# Shaping a minibinder for the RsbU N-terminal domain

Our target was an Actinomycetes protein that contains a phosphoserine phosphatase RsbU N-terminal domain.

Target sequence: MDELDVLTKDYRVAFLHYLPRREEAALHRAYELGRSAVAEGLSILELARVHHEIFLEVLRETPPAELPEVATAASEFLLEVLATFDMAQRAFLEGHAAARDDQGPRPGSGIRAPRPEARDGAARGSAPGLA

The site was a largely helical surface, with hydrophobic side chains lying among histidines and charged groups. Facing it was a 64-residue minibinder, made of two helices joined by a loop.

Starting binder: SRERRRRLIEELDRAFRRARERLERRYRREGFSDEALREFIEELGEIHEEIIRLAKEIVEEKER

This is the structural model for those sequences.
């Protein structure tokens, strides 16, 4: 039930999916994990702890001859998760609307959402003025 | 095993540098400043040091 327990489960699945592929296409889930962590209000240190737990689990089961390759893939995955997290936070704070354009964040990404038809006068009704 | 541990650490450091270079290109492509990238890389460095420590522990466990 803990938010970190759910994140850890999702992280483990995505991580294990990446290891045998080590391709950019397989990093889609890492990007989603990074964005989800921002949306859930997690810190970068909480993400790192999740990775470290799974890193230990995987390496313990990894034959010694394979350790360098597996550990390398783990670092690749981690950095993509953390970079996506950092960029998502910065995008909100810095207002990267111009740099984001229409190439499309993932579905439901917060960057594009804030424009409720923008100059729609009806949107001013969100503050009914009853106060 | 000492040689195995040394190789593992070297590969981790190499992987970190390669990933960092890839991220630098991604940051610029997304329009983030060099300052933002530098700040992120500093945080990554601390996280990487912990990864190195954990990797050393794993090698020691396997040699038991």
């Amino acid at each position: 039930m803990d938010e970190l327990d759910v994140l850890t489960k999702d992280y483990r699945v995505a991580f294990l999916h990446y290891l045998p592929r080590r391709e950019e296409a397989a990093l889609h889930r890492a990007y989603e994990l990074g964005r989800s962590a921002v949306a859930e209000g997690l810190s970068i240190l909480e993400l790192a702890r999740v990775h470290h737990e799974i890193f230990l689990e995987v390496l313990r089961e990894t034959p010694p001859a394979e350790l360098p390759e597996v550990a390398t893939a783990a670092s690749e995955f981690l950095l993509e998760v953390l970079a996506t997290f950092d960029m998502a936070q910065r995008a909100f704070l810095e207002g990267h609307a111009a740099a984001r354009d229409d190439q499309g964040p993932r579905p439901g990404s917060g960057i594009r959402a804030p424009r409720p038809e923008a100059r729609d006068g009806a949107a001013r009704g969100s503050a009914p003025g009853l106060a | 095993s000492r040689e195995r541990r040394r190789r593992l650490i070297e590969e981790l450091d190499r992987a970190f540098r390669r990933a960092r270079e890839r991220l630098e290109r991604r940051y610029r492509r997304e329009g983030f400043s060099d300052e933002a990238l530098r700040e992120f890389i500093e945080e990554l460095g601390e996280i990487h040091e912990e990864i190195i420590r954990l990797a050393k522990e794993i090698v020691e466990e396997k040699e038991r």

The structures and binding effects we will discuss were all computed, so however believable they look, they remain predictions. Every change was made in the binder, and each design was compared with the parent sequence, meaning the best one found up to that point.

## Ala36→Val and Glu61→Leu

We begin with Ala36→Val and Glu61→Leu, which together were predicted to bind far worse. These positions lay at opposite ends of the second helix. Val36 still rested against the target's Arg90, but the backbone hydrogen bond to it disappeared. Leu61, being uncharged, could not keep glutamate's salt bridge to the target's Arg60, and the binder's Ile58 also lost touch with that arginine. Either change could have been responsible.

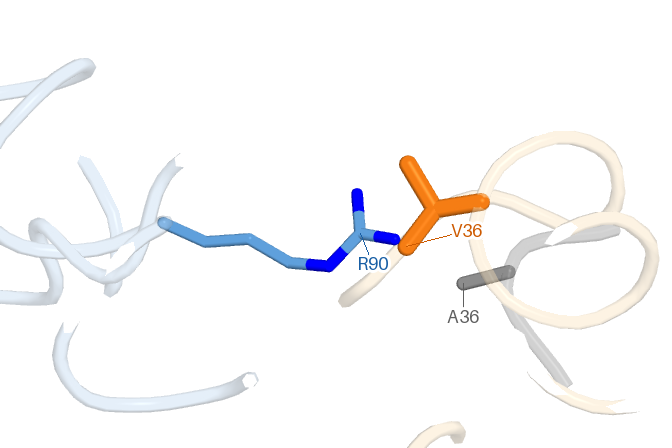
Ala36→Val beside the target's Arg90, with the old side chain in gray, the new one in orange and the target in blue. In every panel, a dashed line is a polar contact in that particular model; a bond that most other predictions lack is treated as absent in the text.

## Arg20→Ile and Arg26→Trp

With Arg20→Ile and Arg26→Trp in the first helix, predicted binding was greatly reduced. Arg20 had only grazed the target's Leu79. Arg26 had done much more, forming a salt bridge with the target's Glu80, hydrogen bonding to Thr84 and lying against Met87. Tryptophan cannot supply that charge, which made position 26 the likelier culprit. However, the design could not be placed reliably on the target, so its contacts remained unknown.

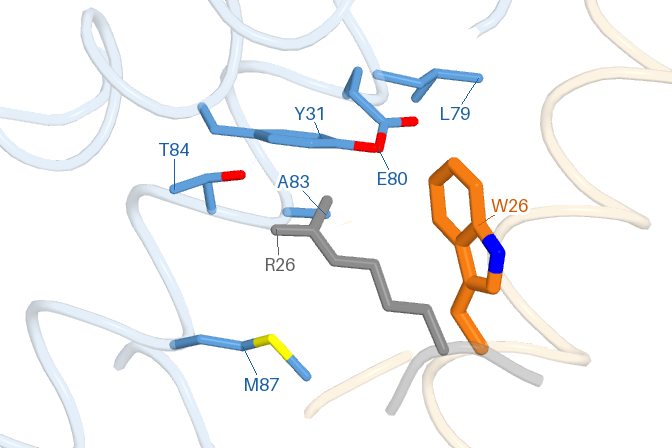
Arg26→Trp with the target's Tyr31, Leu79, Glu80, Ala83, Thr84 and Met87.

## Leu54→Val

Leu54→Val, on its own, scored far below the parent sequence in the prediction. From the second helix, leucine had reached the target's His52, Phe55 and Leu56. With valine, no dependable binding arrangement emerged. Valine is shorter and less comfortable in a helix, so I would infer that this patch needed leucine's reach and shape.

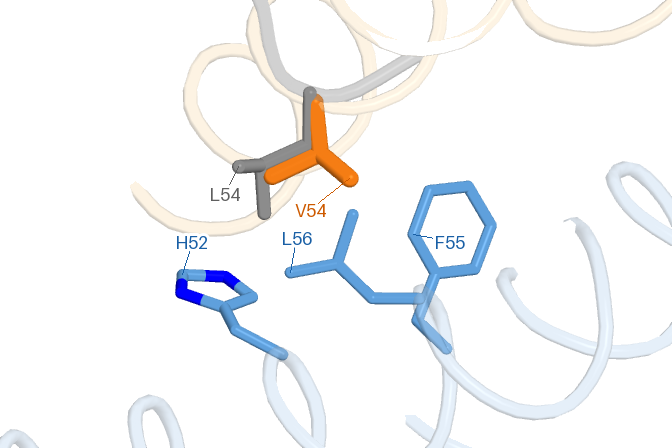
Leu54→Val, laid onto the parent's pose, with the target's His52, Phe55 and Leu56.

## Tyr27→Phe

Tyr27→Phe was predicted to be severely damaging. Late in the first helix, tyrosine had leaned on the target's Met87 and hydrogen bonded to Asp86. Phenylalanine keeps the ring and lacks only the hydroxyl, yet the binder's position on the target became uncertain. That suggested the bond to Asp86 mattered a great deal.

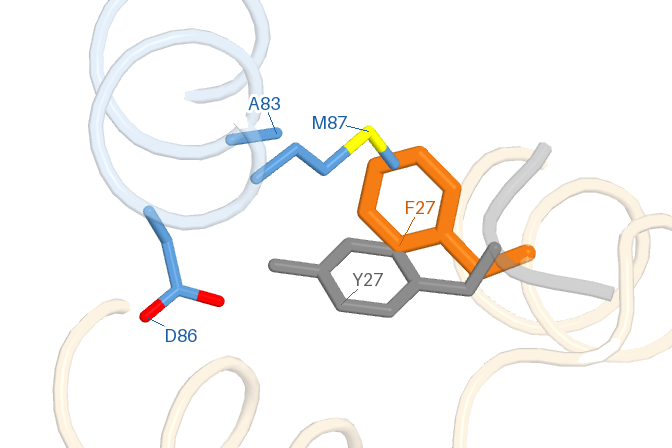
Tyr27→Phe, laid onto the parent's pose, with the target's Ala83, Asp86 and Met87.

## Phe32→Ile

In the connecting loop, Phe32→Ile came out far behind in the prediction. The ring had covered the target's Met87, Arg90 and His96, whereas isoleucine reached only Arg90. Although the binder's Tyr27 settled against the target's Asp86, its Arg26 lost the hydrogen bond to Thr84 and its Glu39 lost a salt bridge to Arg90. A broad, flat side chain probably helped organize this whole end of the interface.

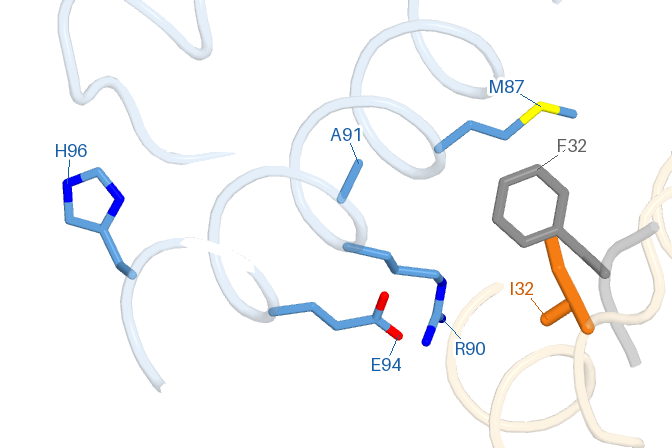
Phe32→Ile with the target's Met87, Arg90, Ala91, Glu94 and His96.

## Glu50→Gln and Ile51→Gln

Glu50→Gln and Ile51→Gln, midway along the second helix, improved predicted binding. Gln50 lay against the target's His52, as glutamate had. Gln51 kept isoleucine's contact with the target's Phe55 and added a hydrogen bond to His51. The binder's Phe40 also reached the target's Ile44, and its Ile47 gained a backbone hydrogen bond with His52.

Glutamine offers a short nonpolar stem with a polar tip, which plausibly suited a surface mixing phenylalanine and histidine. We could not divide the credit, and both changes entered the parent sequence.

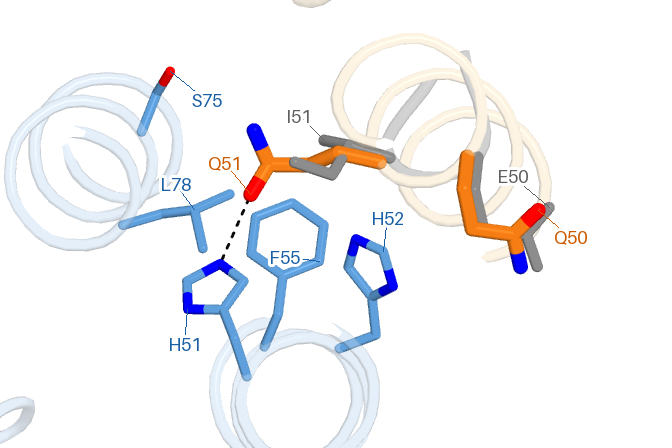
Ile51→Gln and Glu50→Gln with the target's His51, His52, Phe55, Ser75 and Leu78.

## Tyr27→Lys

The design carrying Tyr27→Lys was predicted to bind much worse. You might expect lysine to pair with the target's Asp86, but it hydrogen bonded to the backbone of Ala83, abandoning both of tyrosine's partners. The binder shifted, and its Arg26 and Glu30 slipped off the target's Met87. Taken with the phenylalanine result, this suggested that position 27 needed a ring and a hydroxyl together.

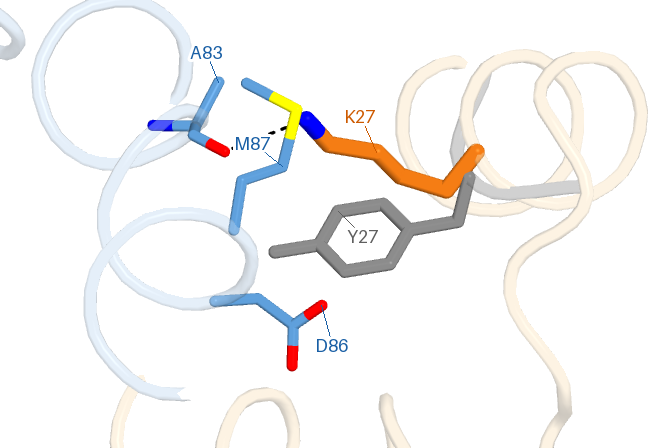
Tyr27→Lys with the target's Ala83, Asp86 and Met87.

## Phe16→Tyr and Glu39→Leu

Phe16→Tyr and Glu39→Leu left predicted binding essentially unchanged. In the first helix, Phe16 had touched the target's Leu79, while tyrosine found no lasting partner. In the second, Leu39 merely brushed the target's Arg90, where glutamate had formed a salt bridge. Apparently, not every visible contact carried much weight. With nothing gained, the parent sequence stayed.

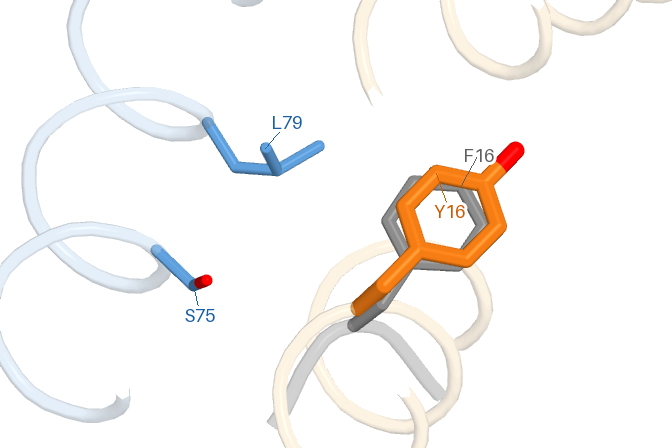
Phe16→Tyr with the target's Ser75 and Leu79.

## Leu12→Ile and Phe40→Trp

Leu12→Ile with Phe40→Trp scored below the parent sequence in the prediction. Ile12, in the first helix, preserved leucine's contact with the target's Ala71. Trp40, in the second, kept the target's Leu82 and Asp86 but lost Ile44 and Ala83, and the binder's Ile47 gave up its backbone bond with His52. The larger ring may have fitted poorly, though the isoleucine could also have contributed.

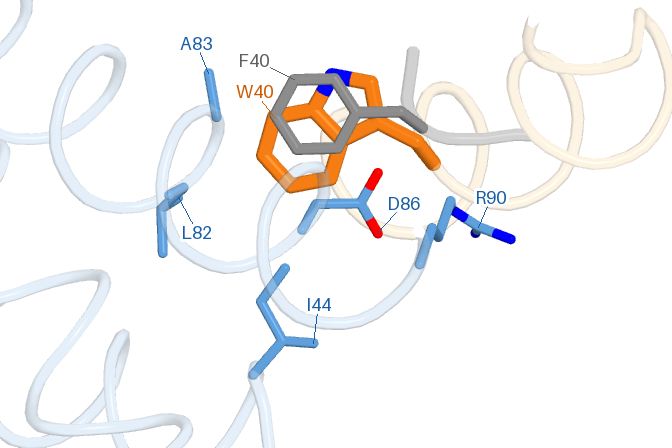
Phe40→Trp with the target's Ile44, Leu82, Ala83, Asp86 and Arg90.

## Ala15→Thr

Ala15→Thr was predicted to be advantageous. Both side chains touched the target's Thr72 from the first helix, but with threonine present, the binder's Leu12 also reached Thr72 and its Gln51 nestled against the target's Ser75. A little extra bulk seemed to make the fit snugger. This change was carried forward.

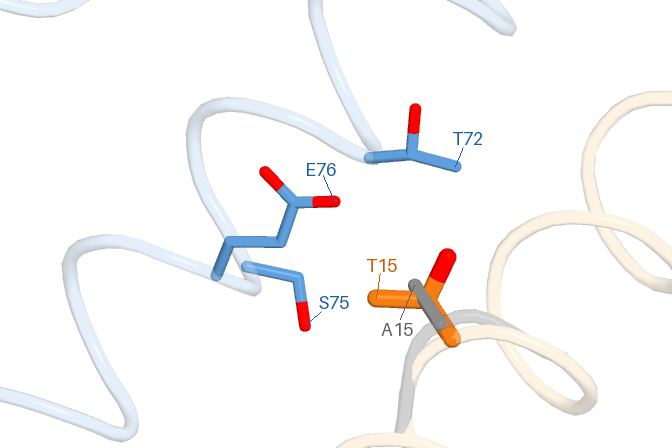
Ala15→Thr with the target's Thr72, Ser75 and Glu76.

## Leu12→Val and Gln51→Lys

Predicted binding fell sharply with Leu12→Val and Gln51→Lys. The shorter Val12 kept the target's Ala71 but no longer reached Thr72. Lys51 retained the hydrogen bonds that glutamine by then made to the target's His51 and Ser75, though it sat less closely against Ser75, and the binder's Leu54 lost the target's Phe55. Looser packing, or the cost of placing a charge beside that ring, might have explained the drop.

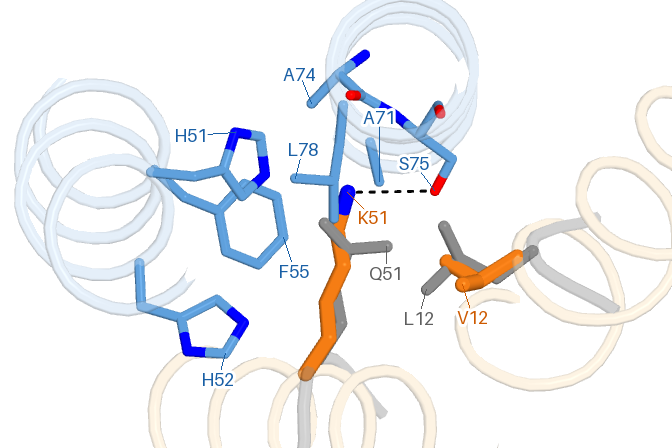
Gln51→Lys and Leu12→Val with the target's His51, His52, Phe55, Ala71, Ala74, Ser75 and Leu78.

## Glu30→Asp and Leu54→Ala

Glu30→Asp and Leu54→Ala shortened a side chain in each helix, and the design came out far behind in the prediction. Asp30 lost glutamate's contact with the target's Met87, while Ala54 kept only Leu56, letting go of His52 and Phe55. The binder moved and picked up some new contacts, but its Arg26 lost the salt bridge to the target's Glu80. The result agreed with the earlier valine at position 54, although Asp30 may have shared the blame.

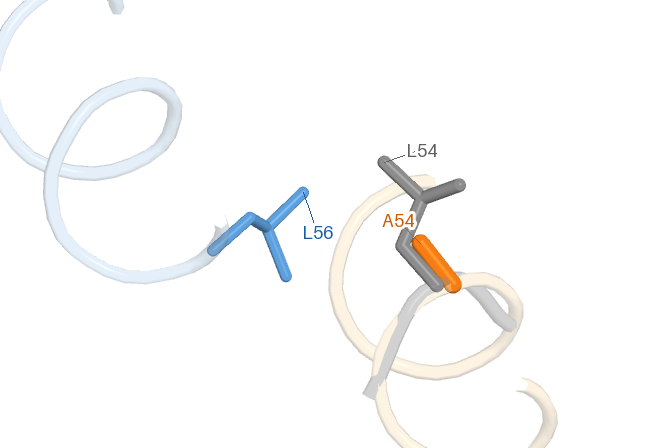
Leu54→Ala beside the target's Leu56, with the old binder laid onto the new pose.

## Ala19→Glu and Gly45→Ser

With Ala19→Glu and Gly45→Ser, the binder was predicted to bind better, and this became the parent sequence. The contacts did not explain why. Glu19, in the first helix, kept alanine's contact with the target's Leu79 but brought a negative charge near Glu76 and Glu80. The binder's Arg26 also lost its hydrogen bond to the target's Thr84. Position 45 had no steady partner before or after. Replacing flexible glycine might have steadied the second helix, but that was not tested separately.

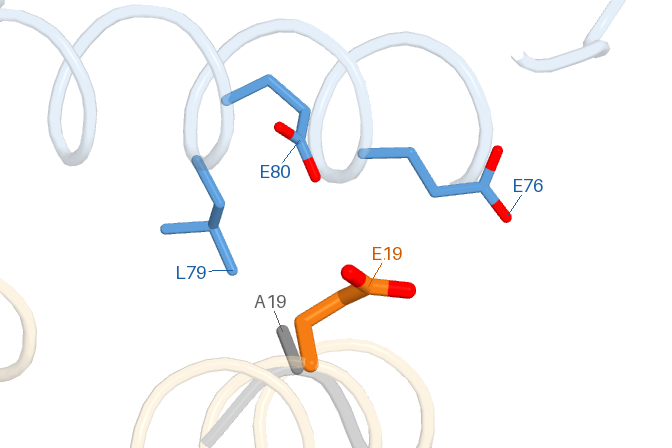
Ala19→Glu with the target's Glu76, Leu79 and Glu80, the old binder laid onto the new pose.

## Glu10→Asp and Glu46→Arg

Glu10→Asp and Glu46→Arg, one in each helix, were predicted to be tolerated, with no real gain. Neither position engaged the target consistently in either form, which probably explained why even a charge reversal mattered so little. The changes were not kept.

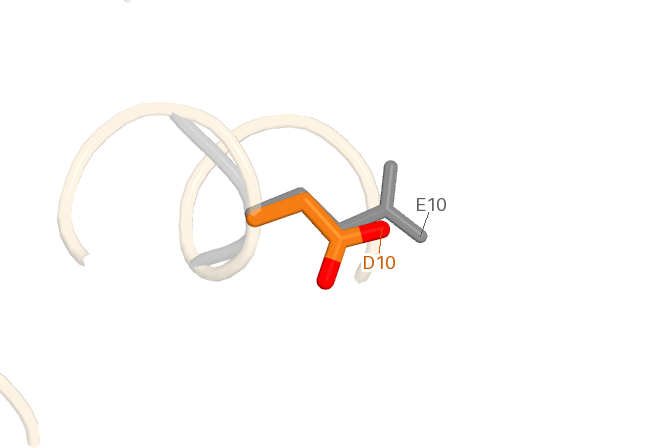
Glu10→Asp, with no target residue near enough to be drawn.

## Arg4→Leu and Glu57→Arg

Arg4→Leu and Glu57→Arg came out about level with the parent sequence in the prediction. At the start of the first helix, Leu4 kept arginine's contact with the target's Pro64 and added Pro68, which the binder's Glu11 then lost. Position 57, previously without a steady partner, now put a positive charge near the target's Arg60. Small effects may have cancelled, and the parent sequence stood.

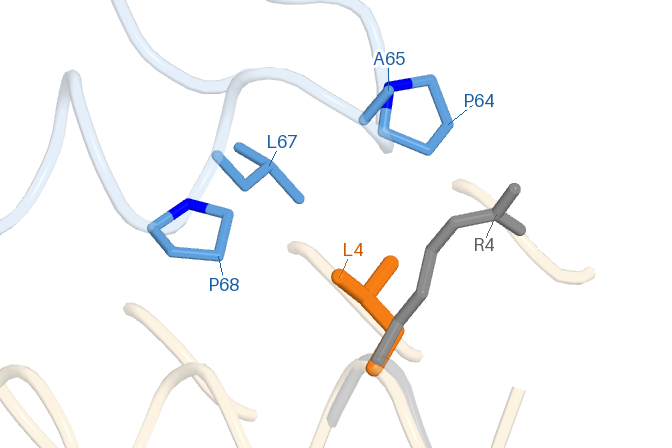
Arg4→Leu with the target's Pro64, Ala65, Leu67 and Pro68.

## Phe32→Leu and Gln51→Leu

The combination of Phe32→Leu and Gln51→Leu was predicted to be highly damaging. In the loop, Leu32 lost the target's Arg90 and only skimmed Met87. Leu51 touched the target's His52 and Phe55 but could not make glutamine's hydrogen bonds to His51 and Ser75. Both losses fitted what we had seen earlier, but their shares could not be separated.

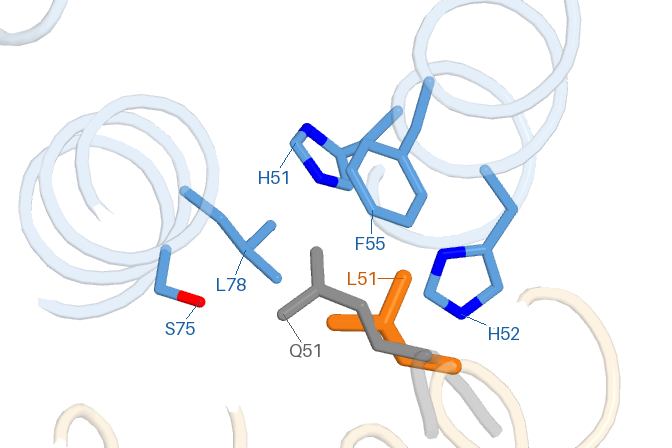
Gln51→Leu with the target's His51, His52, Phe55, Ser75 and Leu78.

## Glu43→Gln and Lys62→Arg

Glu43→Gln and Lys62→Arg, both in the second helix, reduced predicted binding. Gln43 removed a negative charge near the target's Asp86, which might have been expected to help, but it loosened the contact with Ile44. Arg62 kept lysine's hydrogen bonds to the target backbone at Leu59, Arg60 and Thr62, yet lost touch with Leu67. The lost packing may have outweighed any relief of repulsion.

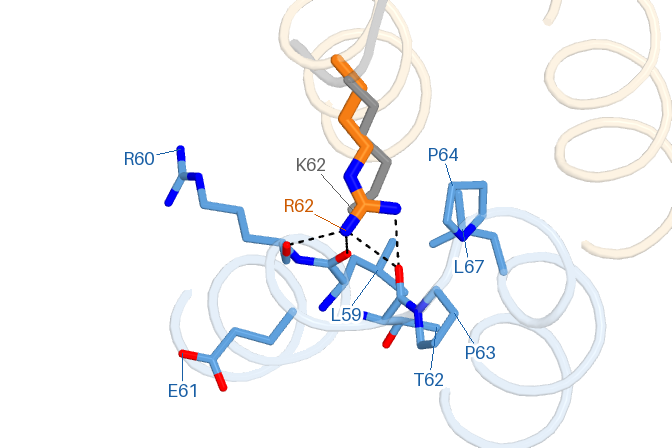
Lys62→Arg with the target's Leu59, Arg60, Glu61, Thr62, Pro63, Pro64 and Leu67.

## The resulting binder

The best design carried Ala15→Thr, Ala19→Glu, Gly45→Ser, Glu50→Gln and Ile51→Gln. It was predicted to bind far better than the starting binder, with a confidently modelled interface.

Final binder: SRERRRRLIEELDRTFRRERERLERRYRREGFSDEALREFIEELSEIHEQQIRLAKEIVEEKER

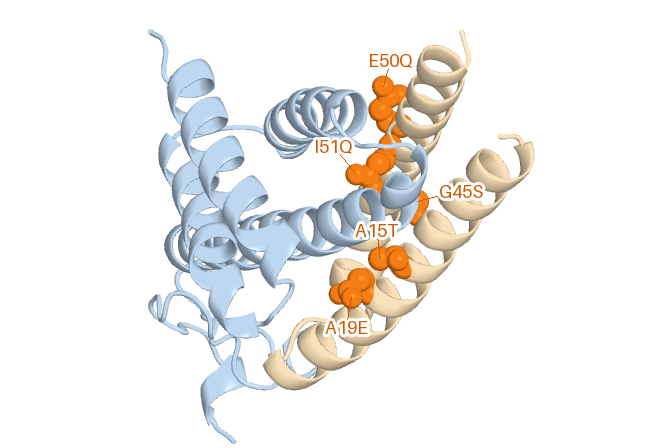
The final complex, with the target pale blue, the binder pale orange and the side chains that differ from the start as orange spheres.

## What this target wants

The clearest lessons came from single changes. The predictions favored binder Tyr27, with its ring on the target's Met87 and its hydroxyl at Asp86, and an aromatic Phe32 across Met87 and Arg90. They also favored a full-length Leu54 against the target's His52, Phe55 and Leu56, and the modest bulk of Thr15 against Thr72.

Paired changes gave less certain support to neutral, polar Gln51 beside Gln50, to Leu12 and Phe40 for packing, and to Arg26, Glu61 and Lys62 for their polar links to the target. Glu19 and Ser45 were favored together for unclear reasons, while positions 4, 10, 16, 39, 46 and 57 accepted the substitutions tried.

Above all, the predictions argued against shortening Leu54, removing the ring at position 32, or taking either the ring or the hydroxyl from Tyr27. On this surface, even a conservative substitution could be costly in the model when it removed the part of a side chain that met the target.